# Tuning an antibody against an Actinomycetes RNA-directed DNA polymerase

The target is an RNA-directed DNA polymerase from Actinomycetes, and the sequence used here may be just one domain of it. The site spans helices and loops, from the mixed charges near the N-terminus to a stretch rich in arginine and lysine. The binder is an antibody Fv.

Target: MSNPEQTKELVRRLLADTCEICQSSGEVEVHQIKALTELATFGEPLPDWTRIMRARRRKTLVVCRDCHDRVHHR

Starting design: VH: EVQLVESGGGLVQPGGSLRLSCAASGFTFYSYQISWVRQAPGKGLEWVASIWPSDGIKDYADSVKGRFTISADTSKNTAYLQMNSLRAEDTAVYYCARLDLMTFTFELWGQGTLVTVSS VL: DIQMTQSPSSLSASVGDRVTITCRASQDIYGYLAWYQQKPGKAPKLLIYSASSLQSGVPSRFSGSGSGTDFTLTISSLQPEDFATYYCQQDDDTLYTFGQGTKVEIK

Modelled complex:
Amino acid sequence: MSNPEQTKELVRRLLADTCEICQSSGEVEVHQIKALTELATFGEPLPDWTRIMRARRRKTLVVCRDCHDRVHHR
Amino acid sequence: EVQLVESGGGLVQPGGSLRLSCAASGFTFYSYQISWVRQAPGKGLEWVASIWPSDGIKDYADSVKGRFTISADTSKNTAYLQMNSLRAEDTAVYYCARLDLMTFTFELWGQGTLVTVSS
Amino acid sequence: DIQMTQSPSSLSASVGDRVTITCRASQDIYGYLAWYQQKPGKAPKLLIYSASSLQSGVPSRFSGSGSGTDFTLTISSLQPEDFATYYCQQDDDTLYTFGQGTKVEIK
Repeated sequence: MSNPEQTKELVRRLLADTCEICQSSGEVEVHQIKALTELATFGEPLPDWTRIMRARRRKTLVVCRDCHDRVHHR
Repeated sequence: EVQLVESGGGLVQPGGSLRLSCAASGFTFYSYQISWVRQAPGKGLEWVASIWPSDGIKDYADSVKGRFTISADTSKNTAYLQMNSLRAEDTAVYYCARLDLMTFTFELWGQGTLVTVSS
Repeated sequence: DIQMTQSPSSLSASVGDRVTITCRASQDIYGYLAWYQQKPGKAPKLLIYSASSLQSGVPSRFSGSGSGTDFTLTISSLQPEDFATYYCQQDDDTLYTFGQGTKVEIK
């Protein structure tokens, strides 16, 4: 869980109402991880969907339901 | 032990080129972002470039775009900074640093390598 | 680009003094701010992340505070080993920006 200022940023991203992966508007939700190392597999790159998290340096994504389902099934 | 070791610094004339290396050991190199941060003599810290070795995502500071290229060789656990068209203002100690994946801060640093650009 | 401005540029203080260093961002950075210590001839060392979180192994006399654009590093009782230059750093964008540094000299 982030500090109050980082929570303020996340709320603003939710209110922007735009999927951070596909840019569609409406009905967004939060995907969160504890650390990117939780996704690391020896000898394998991090999952492709983490590209946006890595570029923004955040452990959260604000995503539409379809993109969130893809993150969980990849 | 977990460490980063820079090499390749030296004296070079303006307009010249130099390649720096950052050798990593003790951790899963391909999973971490590696950055170059430089410090001119008597001056502050300036971020230069970053790479994610796993898929080659890169970012550069405006002051070096078009002149510097960051790269990585995951088989050698080494990141590189190719510096072309060097200028006097590029004179600095160049550190490599690893981004912590929980806090997104530079927790692990190398010792630095000195690049001097002078006639 | 986000600019980070530190003040003062340098200070002299005695062992035991309370020292405060400020960092101002050109825009709201939502607390994505770190503090580093650098001693002469050495690489920087992380002290504080997320504006106020103390890095493991850092003495409790160091603390960070602030919000929005204004942030403070405090050393509650200056020790001889705290002679160093201190940098703030933000990462609320695709770039990393450091402040220009604050040199702390022991009187």

Antibody residues carry H: for the heavy chain or L: for the light, while target residues have no prefix. Numbering runs sequentially along each chain rather than following an antibody scheme. Each step modifies the baseline, the best design so far. All structures and binding outcomes here are computational predictions, not measurements.

## Step 1: H:F104L

With H:F104L, the antibody is predicted to bind much more weakly. In the starting design, H:Phe104 of CDR-H3 rests against Leu36, Arg57, Arg58 and Lys59. Leucine is still hydrophobic but lacks the ring's broad face, and the variant cannot be placed reliably on the target. That lost surface may matter in this version of the loop.

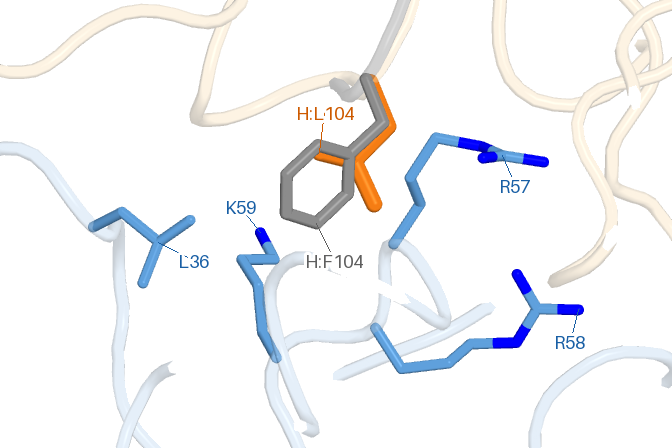
H:F104L laid onto the baseline pose near Leu36, Arg57, Arg58 and Lys59, with the old side chain gray, the new one orange and target residues blue. The close-ups each come from a single predicted structure, whose polar contacts are dashed; the text follows the consensus of the predictions, so the two can differ.

## Step 2: L:Y30Q and L:T94W

Pairing L:Y30Q with L:T94W sharply reduces predicted binding. L:Tyr30 in CDR-L1 lies along Lys8, Glu9 and Arg12, and L:Thr94 in CDR-L3 makes a backbone hydrogen bond with Arg57. No dependable pose emerges. Glutamine may cover the helix poorly, or tryptophan may crowd the loop.

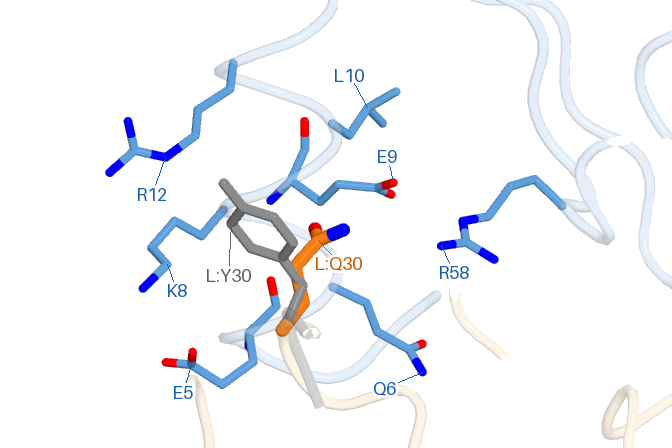
L:Y30Q overlaid on the baseline pose beside Lys8, Glu9 and Arg12.

## Step 3: H:D55E and L:S50H

The H:D55E and L:S50H variant ranks far worse. In the baseline, H:Asp55 of CDR-H2 forms a salt bridge with Arg54, while L:Ser50 of CDR-L2 hydrogen-bonds to Gln6 and, through backbone, to Asn3. Glutamate keeps the charge but reaches farther, and histidine is much bulkier than serine. Either could upset a close fit, though the variant's placement is too uncertain to tell.

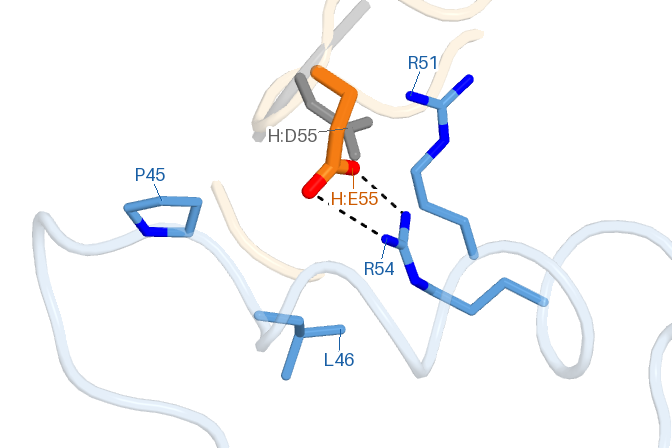
H:D55E with Pro45, Leu46, Arg51 and Arg54.

## Step 4: L:Y32F and L:D91Y

Predicted binding is essentially unchanged by L:Y32F with L:D91Y, so the baseline stays. Without the tyrosine hydroxyl, L:Phe32 gives up hydrogen bonds to Glu9 and Arg58, but its ring still touches Gln6 and Arg58. In CDR-L3, L:Tyr91 keeps the backbone hydrogen bond to Arg57.

An unfavorable approach between L:Asp92 and Glu9 also disappears. The hydroxyl may be dispensable here, or its loss may be offset.

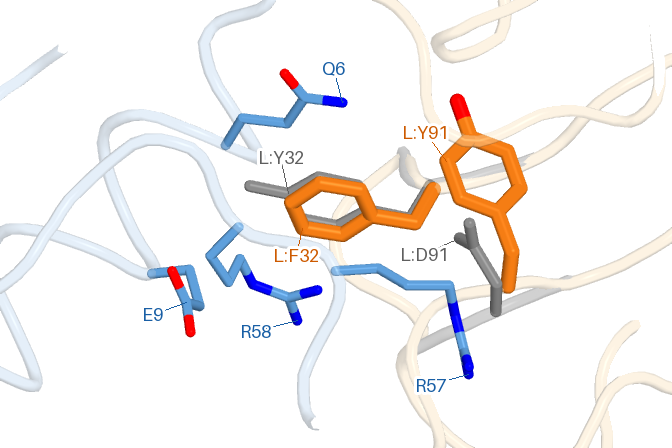
L:Y32F and L:D91Y among Gln6, Glu9, Arg57 and Arg58.

## Step 5: H:Y30V and L:Y32N

Predicted affinity is lower with H:Y30V and L:Y32N. Both remove an aromatic ring: H:Tyr30 in CDR-H1 leans on Gly43 and Glu44, and L:Tyr32 sits against Gln6 and Arg58. The shorter replacements may fail to reach these surfaces, but there is no trustworthy pose to confirm it.

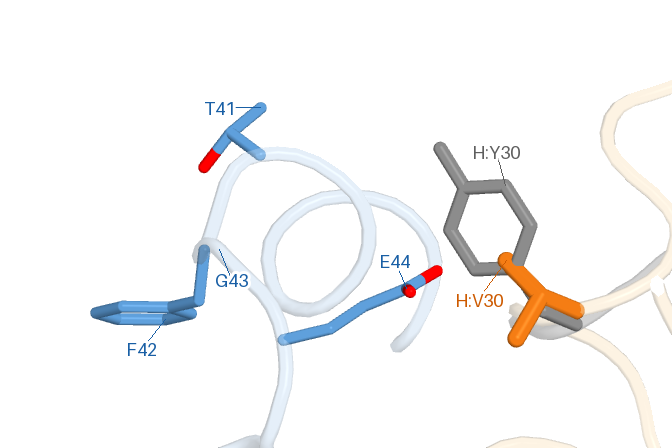
H:Y30V beside the target stretch from Thr41 to Glu44.

## Step 6: H:L99Q

On its own, H:L99Q is predicted to destabilize the complex severely. H:Leu99 in CDR-H3 lies against Arg57, and the glutamine variant finds no convincing binding position. Arginine has a hydrocarbon stem beneath its charged tip, so a nonpolar neighbor can suit it. A polar amide probably provides that support less well.

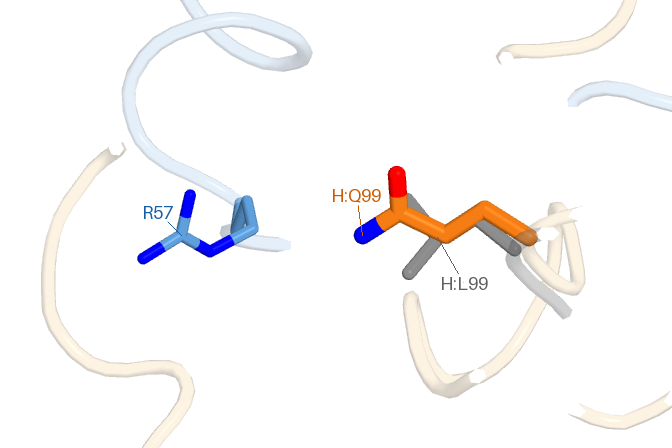
H:L99Q next to Arg57.

## Step 7: H:M102S and H:F104L

Together, H:M102S and H:F104L improve predicted binding, and this variant becomes the baseline. In CDR-H3, H:Ser102 loses methionine's contact with Ala35 but retains the backbone hydrogen bond to Lys59. H:Leu104 stays against Leu36 and Lys59 while letting go of Arg57 and Arg58.

CDR-H2 engages more closely: H:Trp52 gains a hydrogen bond to the Arg54 backbone, H:Asp55 meets Arg51, and H:Ile57 reaches Ala55. Meanwhile H:Tyr30 leaves Gly43, and L:Leu95 loses its backbone bond to Arg57.

H:F104L alone ranked far worse in step 1, so its effect depends on its neighbor. Perhaps shrinking both side chains lets the loop settle differently. Serine is never tested alone.

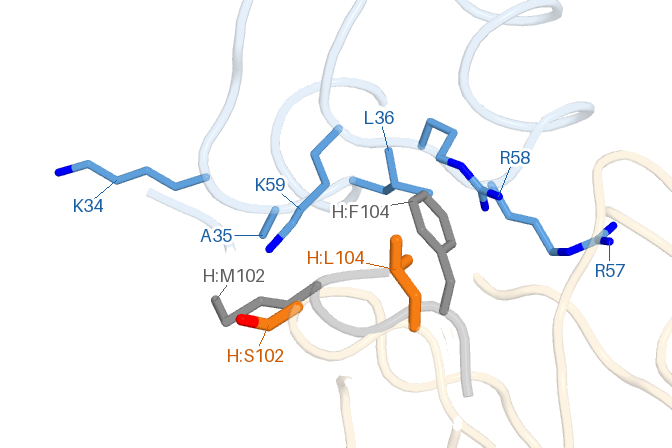
H:M102S and H:F104L near Ala35, Leu36, Arg57, Arg58 and Lys59.

## Step 8: H:L101R and L:Y30L

Combining H:L101R with L:Y30L gives a much lower predicted affinity. H:Leu101 in CDR-H3 nestles against Leu36 and Thr37, with a main-chain hydrogen bond to Leu36. L:Tyr30 covers Lys8, Glu9 and Arg12, and in this baseline hydrogen-bonds to Arg12 and, backbone to backbone, to Gln6.

The variant's pose is unresolved. Arginine brings charge to a largely nonpolar contact and leucine lacks tyrosine's ring and hydroxyl, so either could be responsible.

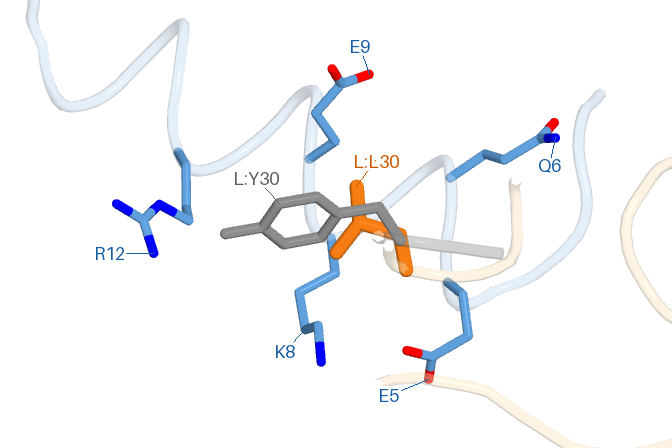
L:Y30L laid onto the baseline pose near Gln6, Lys8, Glu9 and Arg12.

## Step 9: L:G31K and L:T94Y

The antibody carrying L:G31K and L:T94Y is predicted to bind far more weakly. L:Gly31 in CDR-L1 only grazes Asn3, Glu5 and Gln6, and L:Thr94 now just brushes Arg57. Such light contacts do little to explain the drop, and the variant has no reliable pose. There may be no room for larger residues, or the loop may need glycine's flexibility.

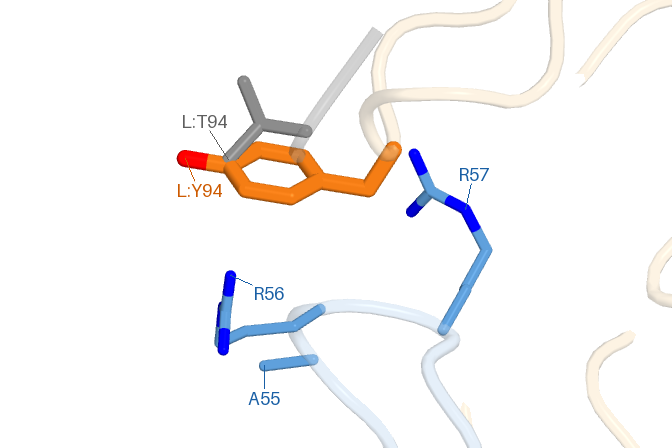
L:T94Y overlaid on the baseline pose by Ala55, Arg56 and Arg57.

## Step 10: H:S54E and L:T94Y

With H:S54E accompanying L:T94Y, the design ranks much worse. H:Ser54 in CDR-H2 makes only glancing contact with Leu46 and Arg54. A glutamate could in principle pair with that arginine, but no credible complex forms in the model. Every variant with an aromatic at L:94 has fared poorly, which suggests crowding, although each carried another change.

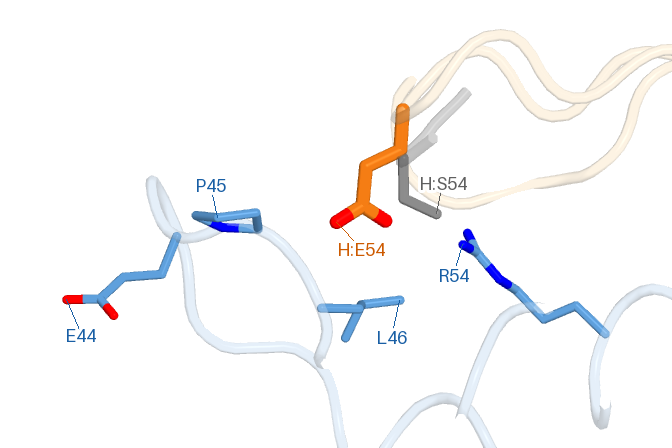
H:S54E near Glu44, Pro45, Leu46 and Arg54.

## Step 11: H:D59Y and L:Y32E

Predicted binding falls steeply with H:D59Y and L:Y32E, leaving the pose in doubt. H:Asp59 in CDR-H2 has no consistent target contact, whereas L:Tyr32 touches Gln6, Glu9 and Arg58 and hydrogen-bonds to Glu9. Replacing that ring with a negative charge beside Glu9 is a plausible cause, though an indirect effect from H:59 remains possible.

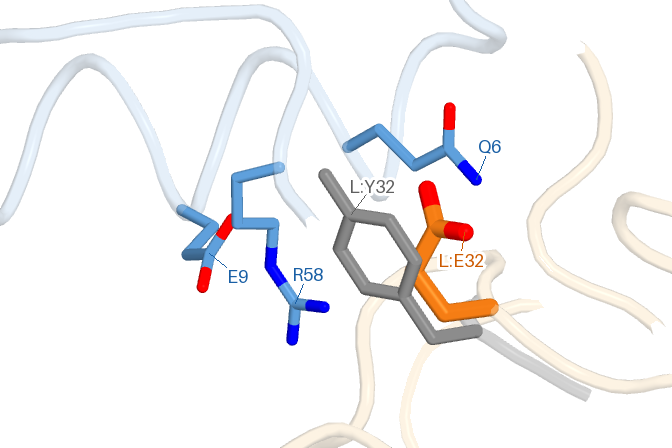
L:Y32E laid onto the baseline pose among Gln6, Glu9 and Arg58.

## Step 12: L:Y32F and L:D92R

L:Y32F plus L:D92R is predicted to destabilize the complex greatly. In the baseline, L:Tyr32 hydrogen-bonds to Glu9, and L:Asp92 in CDR-L3 makes a backbone hydrogen bond with Arg57. The variant cannot be positioned with confidence.

Phenylalanine was tolerated in step 4, so suspicion falls on the new arginine, which could repel Arg57 and Arg58. That earlier test had a different baseline and companion change, however.

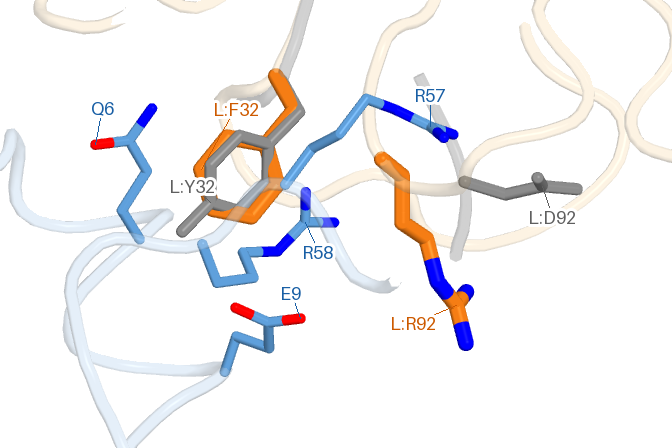
L:Y32F and L:D92R overlaid on the baseline pose near Gln6, Glu9, Arg57 and Arg58.

## Step 13: H:I57D and H:S102Q

The H:I57D and H:S102Q pair ranks well below the baseline, with no settled binding mode. H:Ile57 in CDR-H2 rests on Arg51 and Ala55, and H:Ser102 has its backbone bond to Lys59. Aspartate would sacrifice isoleucine's nonpolar surface, while glutamine restores some of the length removed in step 7. The two effects cannot be separated.

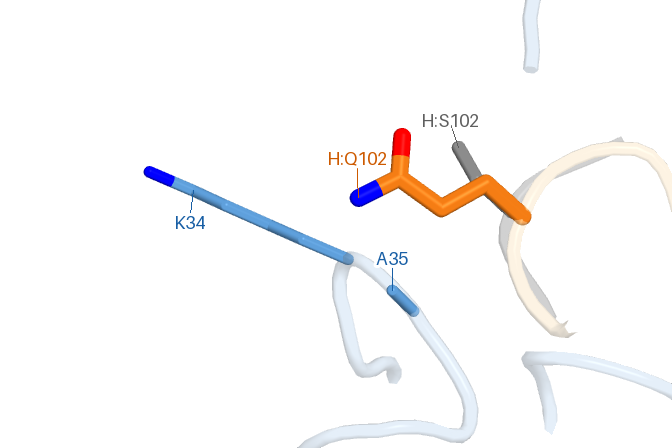
H:S102Q beside Lys34 and Ala35.

## Step 14: H:S102D and L:D92T

With H:S102D and L:D92T, the antibody is predicted to bind more tightly, and both changes enter the baseline. H:Asp102 keeps the backbone hydrogen bond to Lys59 and adds a salt bridge to the same residue. At L:92, threonine's backbone hydrogen bond goes to Arg58, where aspartate's went to Arg57.

A short acid suits the neighboring lysine, and a neutral threonine avoids placing negative charge near Glu9. Either or both may account for the gain.

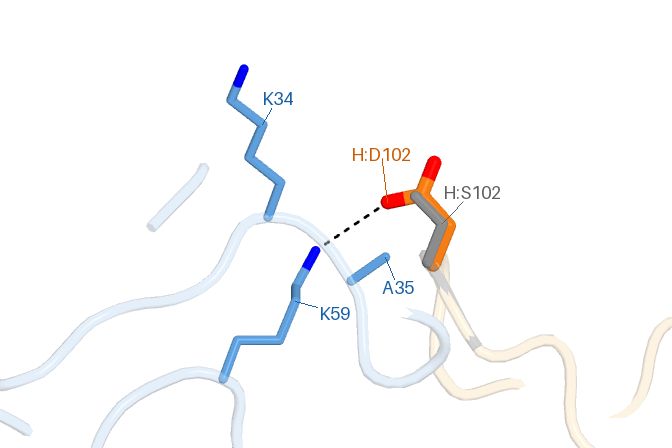
H:S102D with Lys34, Ala35 and Lys59.

## Step 15: L:S52F

The single change L:S52F raises predicted affinity and is carried forward. L:Ser52 in CDR-L2 has no lasting contact with the target, but phenylalanine reaches Asn3 and Glu5. The ring probably helps by covering surface that serine leaves unused.

Other contacts shift too. L:Asp91 trades a salt bridge with Arg57 for a backbone hydrogen bond, and L:Leu95 regains its own backbone bond there. H:Asp55 loses a salt bridge to Arg51, and framework L:Ser67 parts from Glu5.

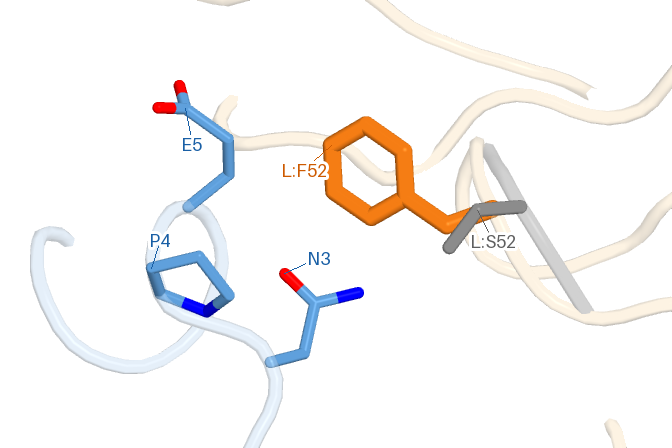
L:S52F next to Asn3, Pro4 and Glu5.

## Step 16: H:I57E and L:Y30D

Predicted binding is reduced by H:I57E with L:Y30D. H:Glu57 still touches Arg51 but no longer Ala55. L:Asp30 forms a salt bridge with Arg12, yet sits close to the like-charged Glu9 and loses tyrosine's contact with Lys8 and backbone bond to Gln6.

H:Tyr30 picks up Phe42, but L:Asp28 loses its salt bridge to Lys8, and the backbone bonds from H:Asp55 to Arg51 and L:Leu95 to Arg57 vanish. The new charge pair apparently cannot repay these losses.

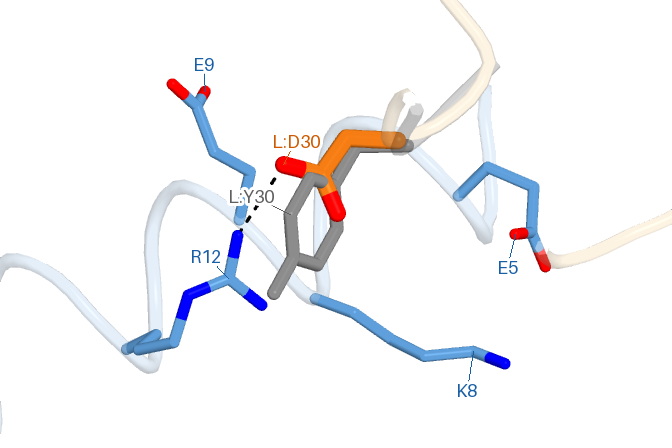
L:Y30D among Glu5, Lys8, Glu9 and Arg12.

## Step 17: L:D28K

Reversing a charge with L:D28K leaves predicted binding about the same, and the baseline is kept. L:Asp28 in CDR-L1 pairs with Lys8 but also lies near Glu5, while lysine makes no persistent contact. Losing an attraction and a repulsion together may roughly cancel.

Elsewhere, H:Tyr30 meets Phe42 and L:Asp91 returns to a salt bridge with Arg57. The backbone bonds from L:Asp91 and L:Leu95 to Arg57 are lost, as is the L:Tyr32 hydrogen bond to Arg58.

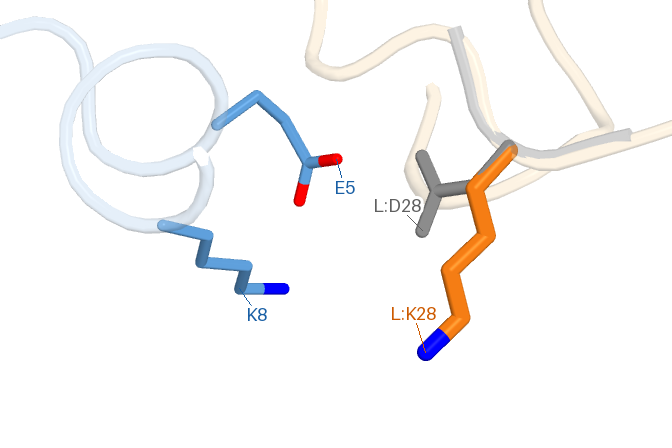
L:D28K near Glu5 and Lys8.

## Step 18: H:D55H and L:Y30R

Introducing H:D55H and L:Y30R makes predicted affinity far lower, and no clear pose survives. H:Asp55 engages Arg51 and forms a salt bridge with Arg54, which histidine cannot replace. Arginine at L:30 could attract Glu9, but it would also face Lys8 and Arg12, where tyrosine lies comfortably. Both changes plausibly hurt.

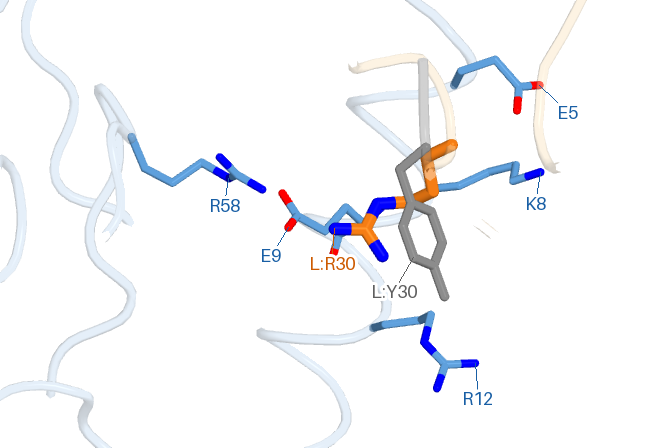
L:Y30R laid onto the baseline pose near Lys8, Glu9 and Arg12.

## The resulting design

The best design is the one from step 15. Relative to the start, it carries H:M102D, H:F104L, L:S52F and L:D92T. It ranks far better than the starting antibody, and its interface is predicted with confidence.

Final design: VH: EVQLVESGGGLVQPGGSLRLSCAASGFTFYSYQISWVRQAPGKGLEWVASIWPSDGIKDYADSVKGRFTISADTSKNTAYLQMNSLRAEDTAVYYCARLDLDTLTFELWGQGTLVTVSS VL: DIQMTQSPSSLSASVGDRVTITCRASQDIYGYLAWYQQKPGKAPKLLIYSAFSLQSGVPSRFSGSGSGTDFTLTISSLQPEDFATYYCQQDTDTLYTFGQGTKVEIK

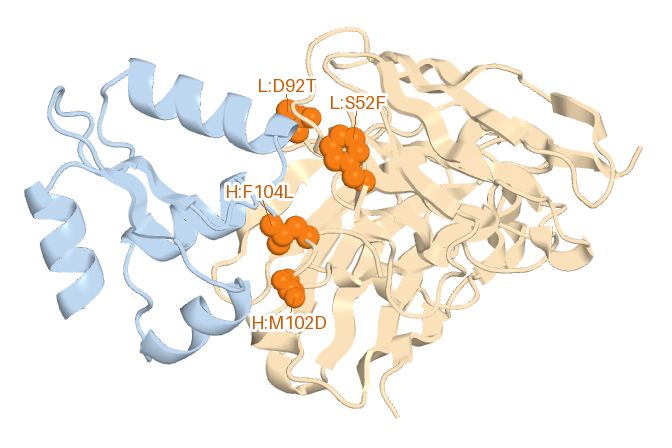
The whole final complex, with the target pale blue, the binder pale orange and side chains that differ from the start as orange spheres.

## What this target wants from a binder

Around Leu36 and the Arg57 to Lys59 loop, the predictions favor a mostly nonpolar CDR-H3 with a well-placed acid. H:Leu99 supports Arg57, H:Leu101 and H:Leu104 meet Leu36, and H:Asp102 pairs with Lys59. Leucine at H:104 is favored only alongside a small residue at H:102. CDR-L3 holds Arg57 and Arg58 mainly through backbone hydrogen bonds, with modest threonines at L:92 and L:94.

On the helix bearing Arg51 and Arg54, the favored arrangement combines a short acid at H:55 with the hydrophobic surfaces of H:Trp52 and H:Ile57. Near the N-terminus, where positive and negative residues sit side by side, the predictions favor aromatic rings at L:30, L:32 and L:52. The charge at L:28 appears to matter little.

The predictions argue against polar glutamine at H:99. Less firmly, because these changes came in pairs, they discourage removing the rings at L:30 and L:32, putting aromatics at L:94, acids at H:57 or arginine at H:101 or L:92, and replacing H:Asp55. Despite the target's many charges, they favor adding a salt bridge only where the existing fit is preserved.